The binder covers a mostly helical patch on a lysozyme from Parvibaculum sp., where charged side chains flank a leucine, an alanine and a serine, beside a short loop. The binder is a nanobody of 117 residues that reaches this surface with its framework and its three variable loops, CDR1 to CDR3.

Target sequence: MAITVKERIKRHEGKRNRPYTDSEGILTVGYGRNLEAVPFTDHELDVMFDTDFKRAELAARSFPQYPRLSPVRRGVLVEMCFQMGYGGVKKFRRFLDAIDRSKWDSAADEMLDSKWAEQTPGRANKLARIFKDG

Starting nanobody: QVQLVESGGGLVQPGGSLRLSCAASRSLNKFNPVGWYRQAPGKERESVASHSGGGGTDYADSVKGRFTISRDNAKNTVYLQMNSLKPEDTAVYYCTTLDFRSTELSWGQGTQVTVSS

Co-folded model of the target and the binder:
Amino acid sequence: MAITVKERIKRHEGKRNRPYTDSEGILTVGYGRNLEAVPFTDHELDVMFDTDFKRAELAARSFPQYPRLSPVRRGVLVEMCFQMGYGGVKKFRRFLDAIDRSKWDSAADEMLDSKWAEQTPGRANKLARIFKDG
Amino acid sequence: QVQLVESGGGLVQPGGSLRLSCAASRSLNKFNPVGWYRQAPGKERESVASHSGGGGTDYADSVKGRFTISRDNAKNTVYLQMNSLKPEDTAVYYCTTLDFRSTELSWGQGTQVTVSS
Repeated sequence: MAITVKERIKRHEGKRNRPYTDSEGILTVGYGRNLEAVPFTDHELDVMFDTDFKRAELAARSFPQYPRLSPVRRGVLVEMCFQMGYGGVKKFRRFLDAIDRSKWDSAADEMLDSKWAEQTPGRANKLARIFKDG
Repeated sequence: QVQLVESGGGLVQPGGSLRLSCAASRSLNKFNPVGWYRQAPGKERESVASHSGGGGTDYADSVKGRFTISRDNAKNTVYLQMNSLKPEDTAVYYCTTLDFRSTELSWGQGTQVTVSS
């Protein structure tokens, strides 16, 4: 018969997984959380990160090249997927082709020959070095 | 968006076998990957097996040669065949899928596998 106060609040606020502006102009998400006033807790951030990491991990494992990589190189592929997604990494055809041929130095060079490397050169250079040294 | 329900867990003796099933509430896009993760008591959830949309599979080193992931797109079901089970395989097993377009990562609620004499 009666719903819990928790259930009532969820119904009144609605559930939204994308930010929106409420009727008062406040940036809001979830069950009415005011993003401007209510900071995320460390636990919430860790849960979000775990989700984002596992998304990247599953995306990386989807590449036919993944099993060919050492553990260190697999970590680089996961991080690339974390930053630009499966679709972004899939566009690195020469990088992926180099992996298929076990040309690790060439693969690292192809990582650096990219818009991603131009936009985030410090990160790209560190990851390329790790990939080369594998 | 998609709902995943695992089944097939239980208690089994070392050396035994189990087959886990994961039923999806709707047809899974064949290009989206599916996977199995597990979480042992006091440990973080870890990848066990994955099946890419292109048919490729990958396994954690600890389960290679013993576990096999497969999918039946006609039945909207993912399987994990677990052979030669060991006490260290004791965990809650979760199936998952990633929709590459929406970036949505979906999890089942898990099924308990206990390997004990």

All structures and outcomes here are computed predictions, and none is confirmed by experiment. Numbering is sequential along each chain and follows no antibody scheme. Residues belong to the nanobody unless identified as the target's. Each design is built on, and compared with, the best so far, called the template.

## Design 1: Asp99Asn+Thr103Ser

Both mutations lie in CDR3. Asp99 has no steady contact with the target, while Thr103 makes a backbone hydrogen bond to target Arg55. Under Asp99Asn+Thr103Ser, predicted binding is better, and this design becomes the template.

Ser103 keeps the bond, and Asn99 also finds no steady partner. Elsewhere, Ser47 settles against target Arg61 and Leu98 loses touch with target Leu58. These shifts do not clearly explain the gain.

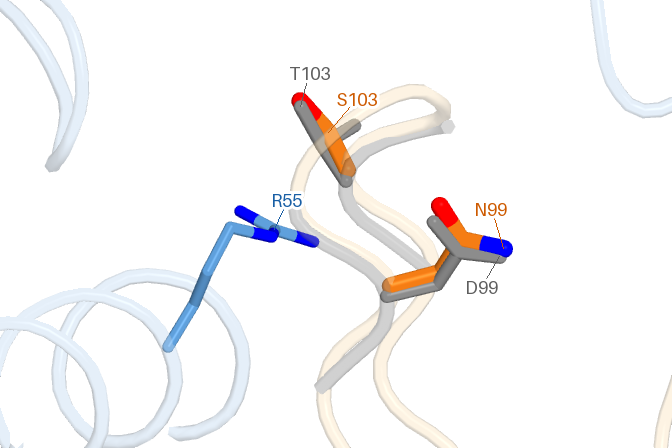
Asp99Asn+Thr103Ser with target Arg55, showing old side chains in gray, new ones in orange and the target in blue. Only one of the repeated predictions is pictured each time, with dashes for its possible hydrogen bonds; the text goes by what most predictions agree on, which may be fewer bonds.

## Design 2: Ser50Arg+Tyr59Glu

In CDR2, Ser50 grazes target Leu58 and Arg61, and Tyr59 just reaches the same arginine. The pair is worth a look, because it severely impairs predicted binding. The template stands.

The nanobody can no longer be placed reliably, so its contacts are unknown. A long, positive side chain at position 50 may crowd and repel target Arg61.

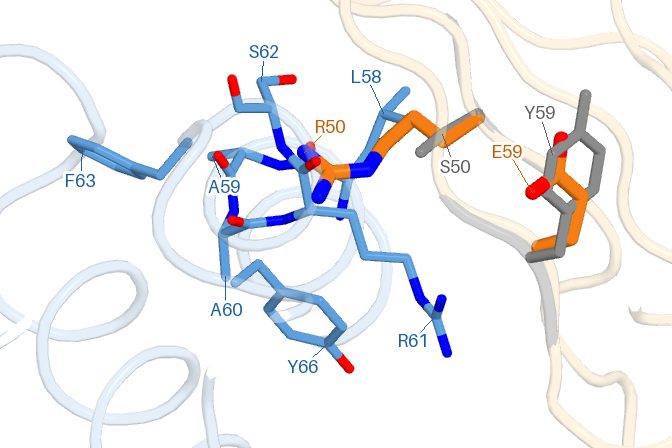
Ser50Arg+Tyr59Glu laid onto the template's pose, near target Leu58, Arg61 and Tyr66.

## Design 3: Ser50Arg+Ser103Gly

Ser50 lies at the edge of target Leu58 and Arg61, and Ser103 has the backbone bond to target Arg55. If Ser50Arg+Ser103Gly is introduced, the predicted verdict is a large impairment, and neither mutation is kept.

Again no dependable complex emerges. Arg50 is common to both setbacks and is the likelier cause, although glycine could also loosen CDR3.

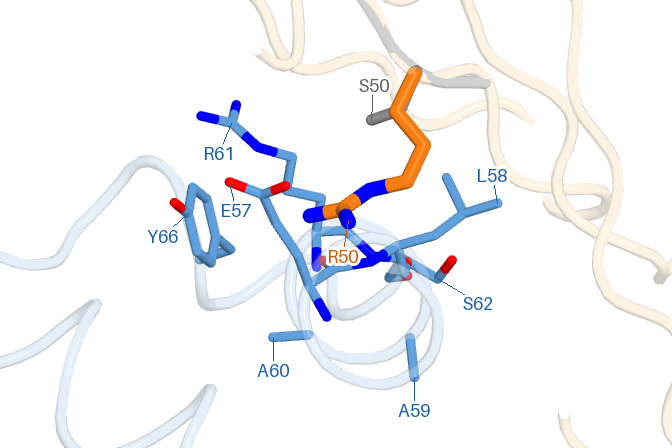
Ser50Arg laid onto the template's pose, among target Glu57, Leu58, Arg61 and Ser62.

## Design 4: Leu98Trp+Leu105Val

In CDR3, Leu98 rests against target Arg55 and Ala59, and Leu105 against target Lys54 and Arg55. For Leu98Trp+Leu105Val, the direction of predicted binding is steeply downward, so the template is unchanged.

The pose becomes uncertain. Tryptophan's double ring may be too bulky for a site so close to the helix, though the shorter Val105 may share the blame.

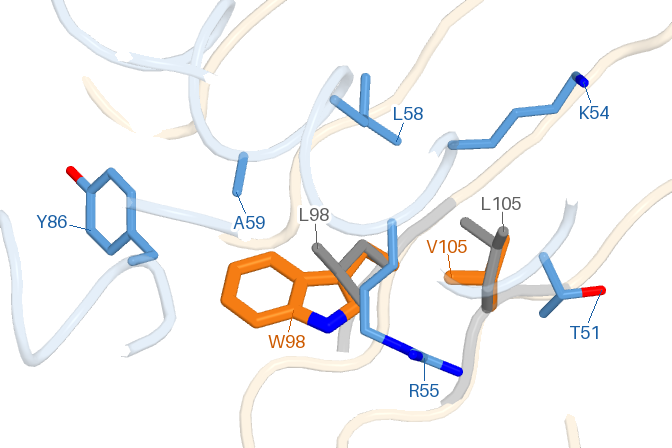
Leu98Trp+Leu105Val laid onto the template's pose, beside target Lys54, Arg55, Leu58 and Ala59.

## Design 5: Gly56Val+Thr96Val

Gly56 in CDR2 makes no lasting target contact, and Thr96 in CDR3 only brushes target Leu58. Under Gly56Val+Thr96Val, modelled binding is better, and both mutations enter the template.

Val56 reaches Pro64 in the target's loop, and Val96 presses against target Leu58. Valine resembles threonine in shape but has a methyl in place of the hydroxyl, which suits a leucine neighbor. Either new hydrophobic contact could account for the gain.

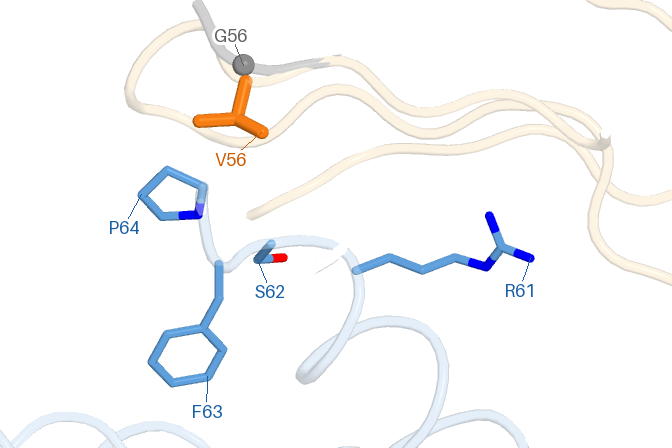
Gly56Val with target Arg61, Ser62, Phe63 and Pro64.

## Design 6: Val96Thr+Phe100Leu

Val96 sits against target Leu58, while Phe100, further along CDR3, covers target Ala59 and Tyr86. This pair deserves attention because it impairs predicted binding, and it is set aside.

The restored Thr96 hardly meets target Leu58. Leu100 keeps target Tyr86 and trades target Ala59 for Ser62, while Asp58 gains a salt bridge to target Arg74. Poorer packing at position 96 is a plausible cause, although this design does not isolate it.

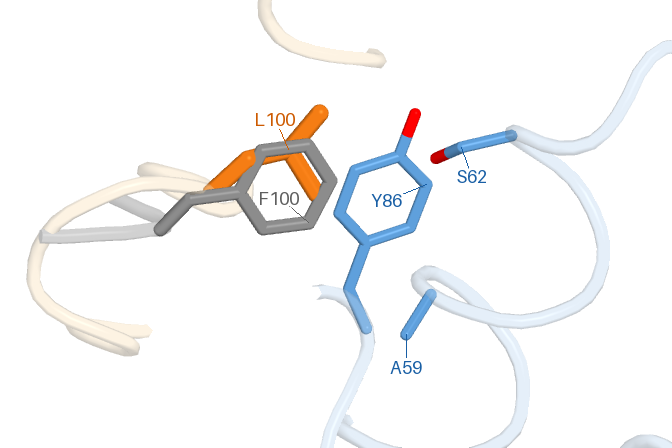
Phe100Leu with target Ala59, Ser62 and Tyr86.

## Design 7: Ser50Ile+Leu105Asn

In the current template, Ser50 lies against target Arg61, and Leu105 against target Lys54 and Arg55. If Ser50Ile+Leu105Asn is introduced, binding is expected to suffer greatly. The template stays.

There is no trustworthy pose to inspect. Branched isoleucine may crowd position 50, and polar asparagine may be a poor partner for the hydrocarbon stems of lysine and arginine.

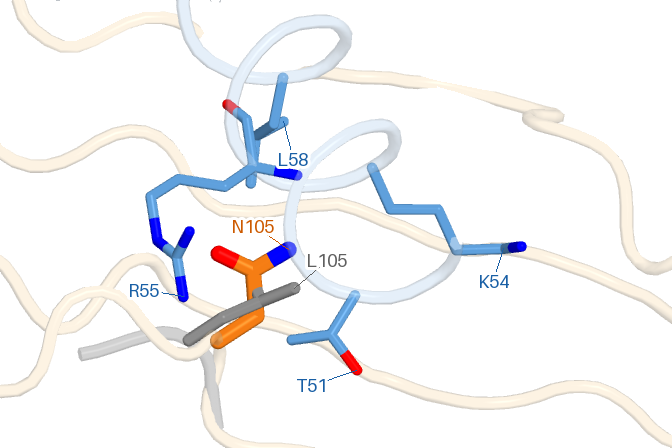
Leu105Asn laid onto the template's pose, near target Thr51, Lys54, Arg55 and Leu58.

## Design 8: Pro33Thr+Phe100Leu

Pro33 in CDR1 touches target Leu58 and Ser62, and Phe100 touches target Ala59 and Tyr86. With Pro33Thr+Phe100Leu, predicted binding moves upward, and both mutations are carried forward.

Thr33 forms a hydrogen bond to target Ser62, which proline's side chain cannot do, and Leu100 meets target Ser62 and Tyr86. Val56 adds target Phe63, while Leu105 loses target Lys54. Phe100Leu has now appeared in both a loss and a gain, suggesting that its partner matters and that the new hydrogen bond may help.

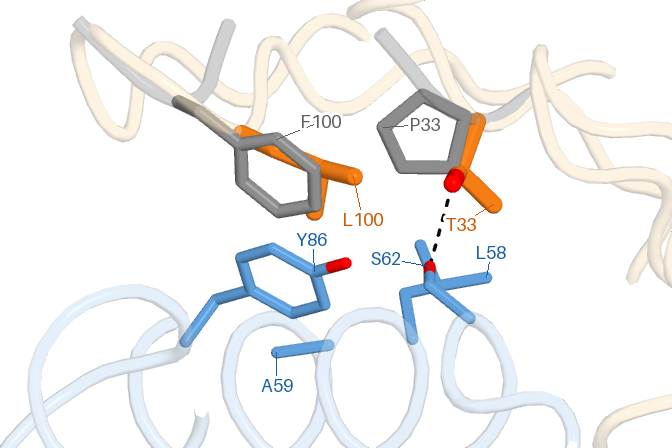
Pro33Thr+Phe100Leu with target Leu58, Ala59, Ser62 and Tyr86.

## Design 9: Asp58Ile+Val96Ser

Asp58 in CDR2 forms a salt bridge with target Arg61 and leans on target Tyr66. Val96 contacts target Leu58. Under Asp58Ile+Val96Ser, predicted binding is far worse, and the template is retained.

No reliable arrangement of the two proteins is found. Isoleucine offers arginine no polar partner, and serine offers leucine little hydrophobic surface, so both changes may contribute.

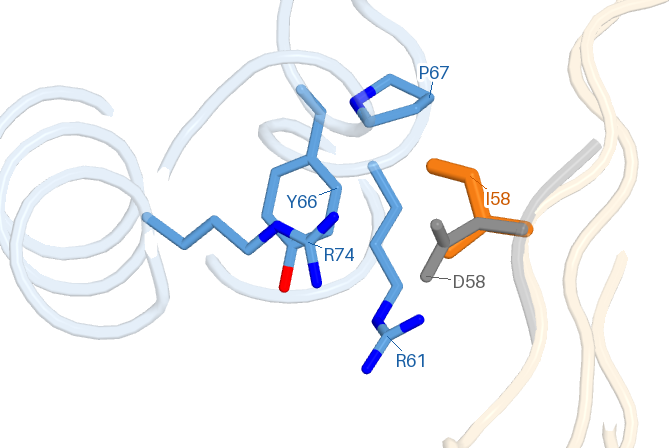
Asp58Ile laid onto the template's pose, with target Arg61, Tyr66, Pro67 and Arg74.

## Design 10: Ser52Thr+Leu100Met

Ser52 in CDR2 touches target Ser62, and Leu100 touches target Ser62 and Tyr86. These conservative mutations merit a look, because they weaken predicted binding. Neither is kept.

Both new residues retain their partners. Elsewhere, Thr33, Tyr37 and Ser47 gain contacts, but Val56 leaves target Phe63 and Leu98 leaves target Arg55. The added methyl at position 52 or the longer methionine may nudge the nanobody out of its best fit.

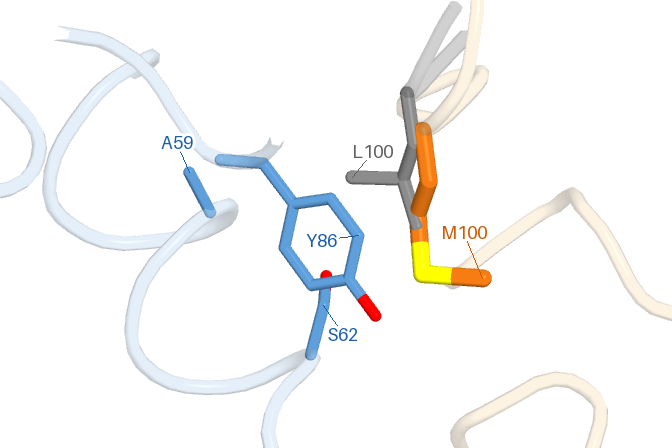
Leu100Met with target Ala59, Ser62 and Tyr86.

## Design 11: Tyr59Lys+Ser103Glu

Tyr59 skims target Arg61, and Ser103 holds the backbone bond to target Arg55. If Tyr59Lys+Ser103Glu is introduced, the verdict for computed binding is essentially no change, so the template remains.

Lys59 is as marginal as the tyrosine, and Glu103 keeps the bond without adding a salt bridge. A backbone interaction probably depends little on which side chain is attached.

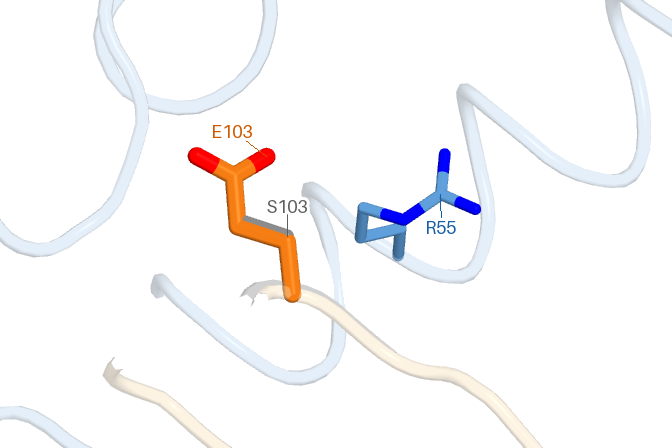
Ser103Glu with target Arg55.

## Design 12: Asp58Ser+Leu100Ile

Asp58 engages target Arg61 and Tyr66, while Leu100 lies on target Ser62 and Tyr86. For Asp58Ser+Leu100Ile, predicted binding shows no clear direction, and the template is kept.

Ser58 replaces the salt bridge with a hydrogen bond and still touches target Tyr66. Ile100 retains only target Tyr86. Ser47 gains a hydrogen bond to target Arg61, while Val56 loses target Phe63 and Leu98 loses target Arg55. Neutral polar partners may therefore be enough for target Arg61.

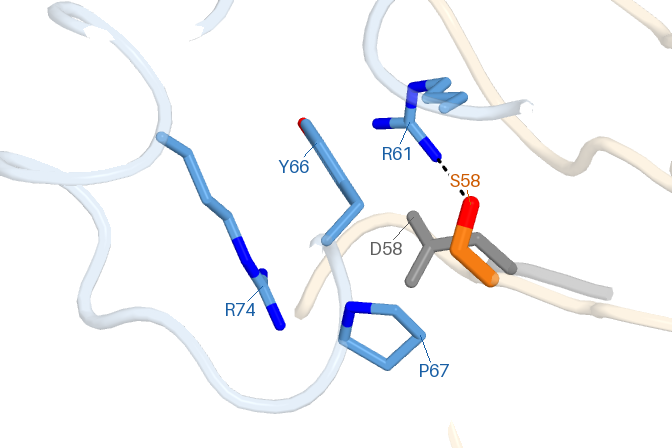
Asp58Ser with target Arg61, Tyr66, Pro67 and Arg74.

## Design 13: Leu98Ile+Leu105Met

Leu98 now spans target Arg55, Leu58 and Ala59, and Leu105 touches target Arg55. Under Leu98Ile+Leu105Met, modelled binding is about the same, and the template stands.

Ile98 gives up target Arg55, Met105 adds target Lys54, and Leu100 picks up target Ala59. Both sites appear to accept hydrophobic side chains of roughly leucine's size.

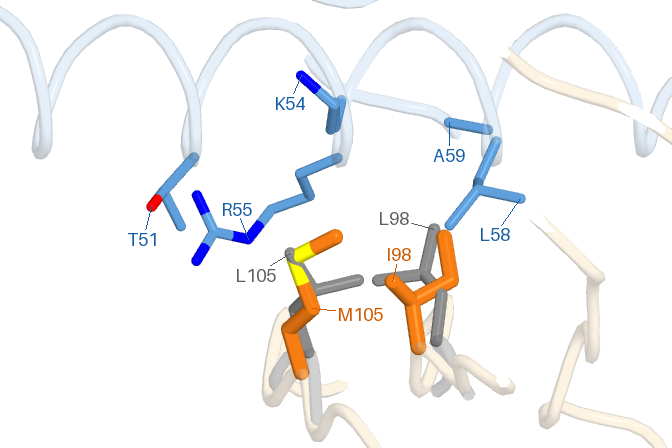
Leu98Ile+Leu105Met with target Lys54, Arg55, Leu58 and Ala59.

## Design 14: Ser52Asn+Leu105Val

Ser52 rests on target Ser62, and Leu105 on target Arg55. The combination is instructive because it impairs predicted binding. It is not carried forward.

Both contacts survive, Asn52 adds a hydrogen bond to the backbone of target Ser62, and Thr33 also nestles against that serine. However, Val56 loses target Phe63 and Leu98 loses target Arg55. Design 12 tolerates those same losses, so the contacts do not fully explain the decline.

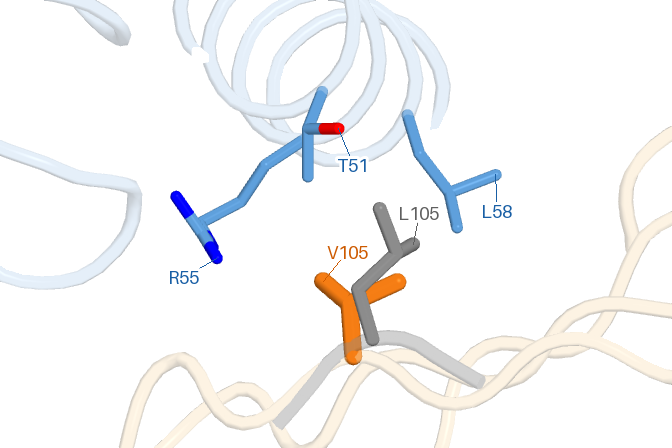
Leu105Val with target Thr51, Arg55 and Leu58.

## Design 15: Ser50Met+Ser103Asp

Ser50 contacts target Arg61, and Ser103 makes its backbone bond to target Arg55. If Ser50Met+Ser103Asp is introduced, the predicted verdict is impairment, and the template stays.

Both interactions persist, but CDR2 loses others: Ser52 with target Ser62, Val56 with target Phe63, and Asp58 with target Tyr66. Flexible methionine may fit at position 50 only by displacing the surrounding loop.

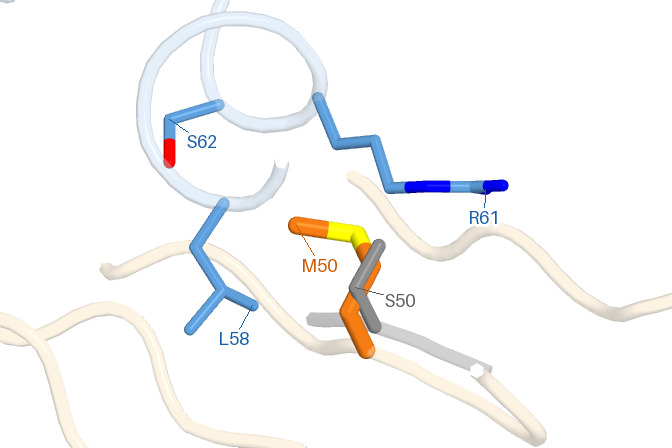
Ser50Met with target Leu58, Arg61 and Ser62.

## What the predictions favor

The best overall is design 8, whose predicted binding is far better than that of the starting nanobody. It carries Pro33Thr+Gly56Val+Thr96Val+Asp99Asn+Phe100Leu+Thr103Ser, and its interface is modelled with confidence.

Final nanobody: QVQLVESGGGLVQPGGSLRLSCAASRSLNKFNTVGWYRQAPGKERESVASHSGGGVTDYADSVKGRFTISRDNAKNTVYLQMNSLKPEDTAVYYCVTLNLRSSELSWGQGTQVTVSS

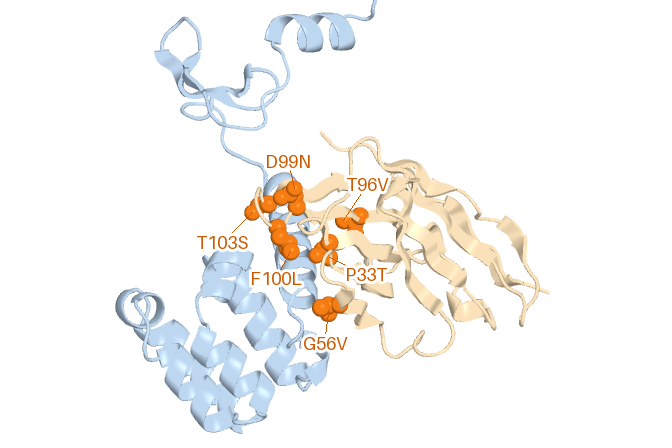
The final complex, with the target in pale blue, the nanobody in pale orange and side chains that differ from the start as orange spheres.

Because the mutations come in pairs, preferences at single positions are inferences. The predictions favor moderately sized hydrophobic side chains: valine at 96 against target Leu58, leucine or isoleucine at 98 against target Leu58 and Ala59, and leucine or methionine at 105 against target Arg55. Leucine or isoleucine at 100 covers target Tyr86, and valine at 56 extends the interface to target Phe63 and Pro64.

Around this packing, they favor threonine at 33 to bond with target Ser62, and aspartate or serine at 58 to partner target Arg61. Position 103 holds target Arg55 through a backbone bond that survives several side chains. The framework residues Tyr37, Arg45 and Trp107, never varied here, meet target Lys54, and Tyr37 also bonds to target Glu57.

Positions 50 and 52 are best left as serine, since every design that enlarges either is predicted to bind worse. The predictions also argue against tryptophan at 98, isoleucine at 58, a polar residue at 96, and asparagine or valine at 105.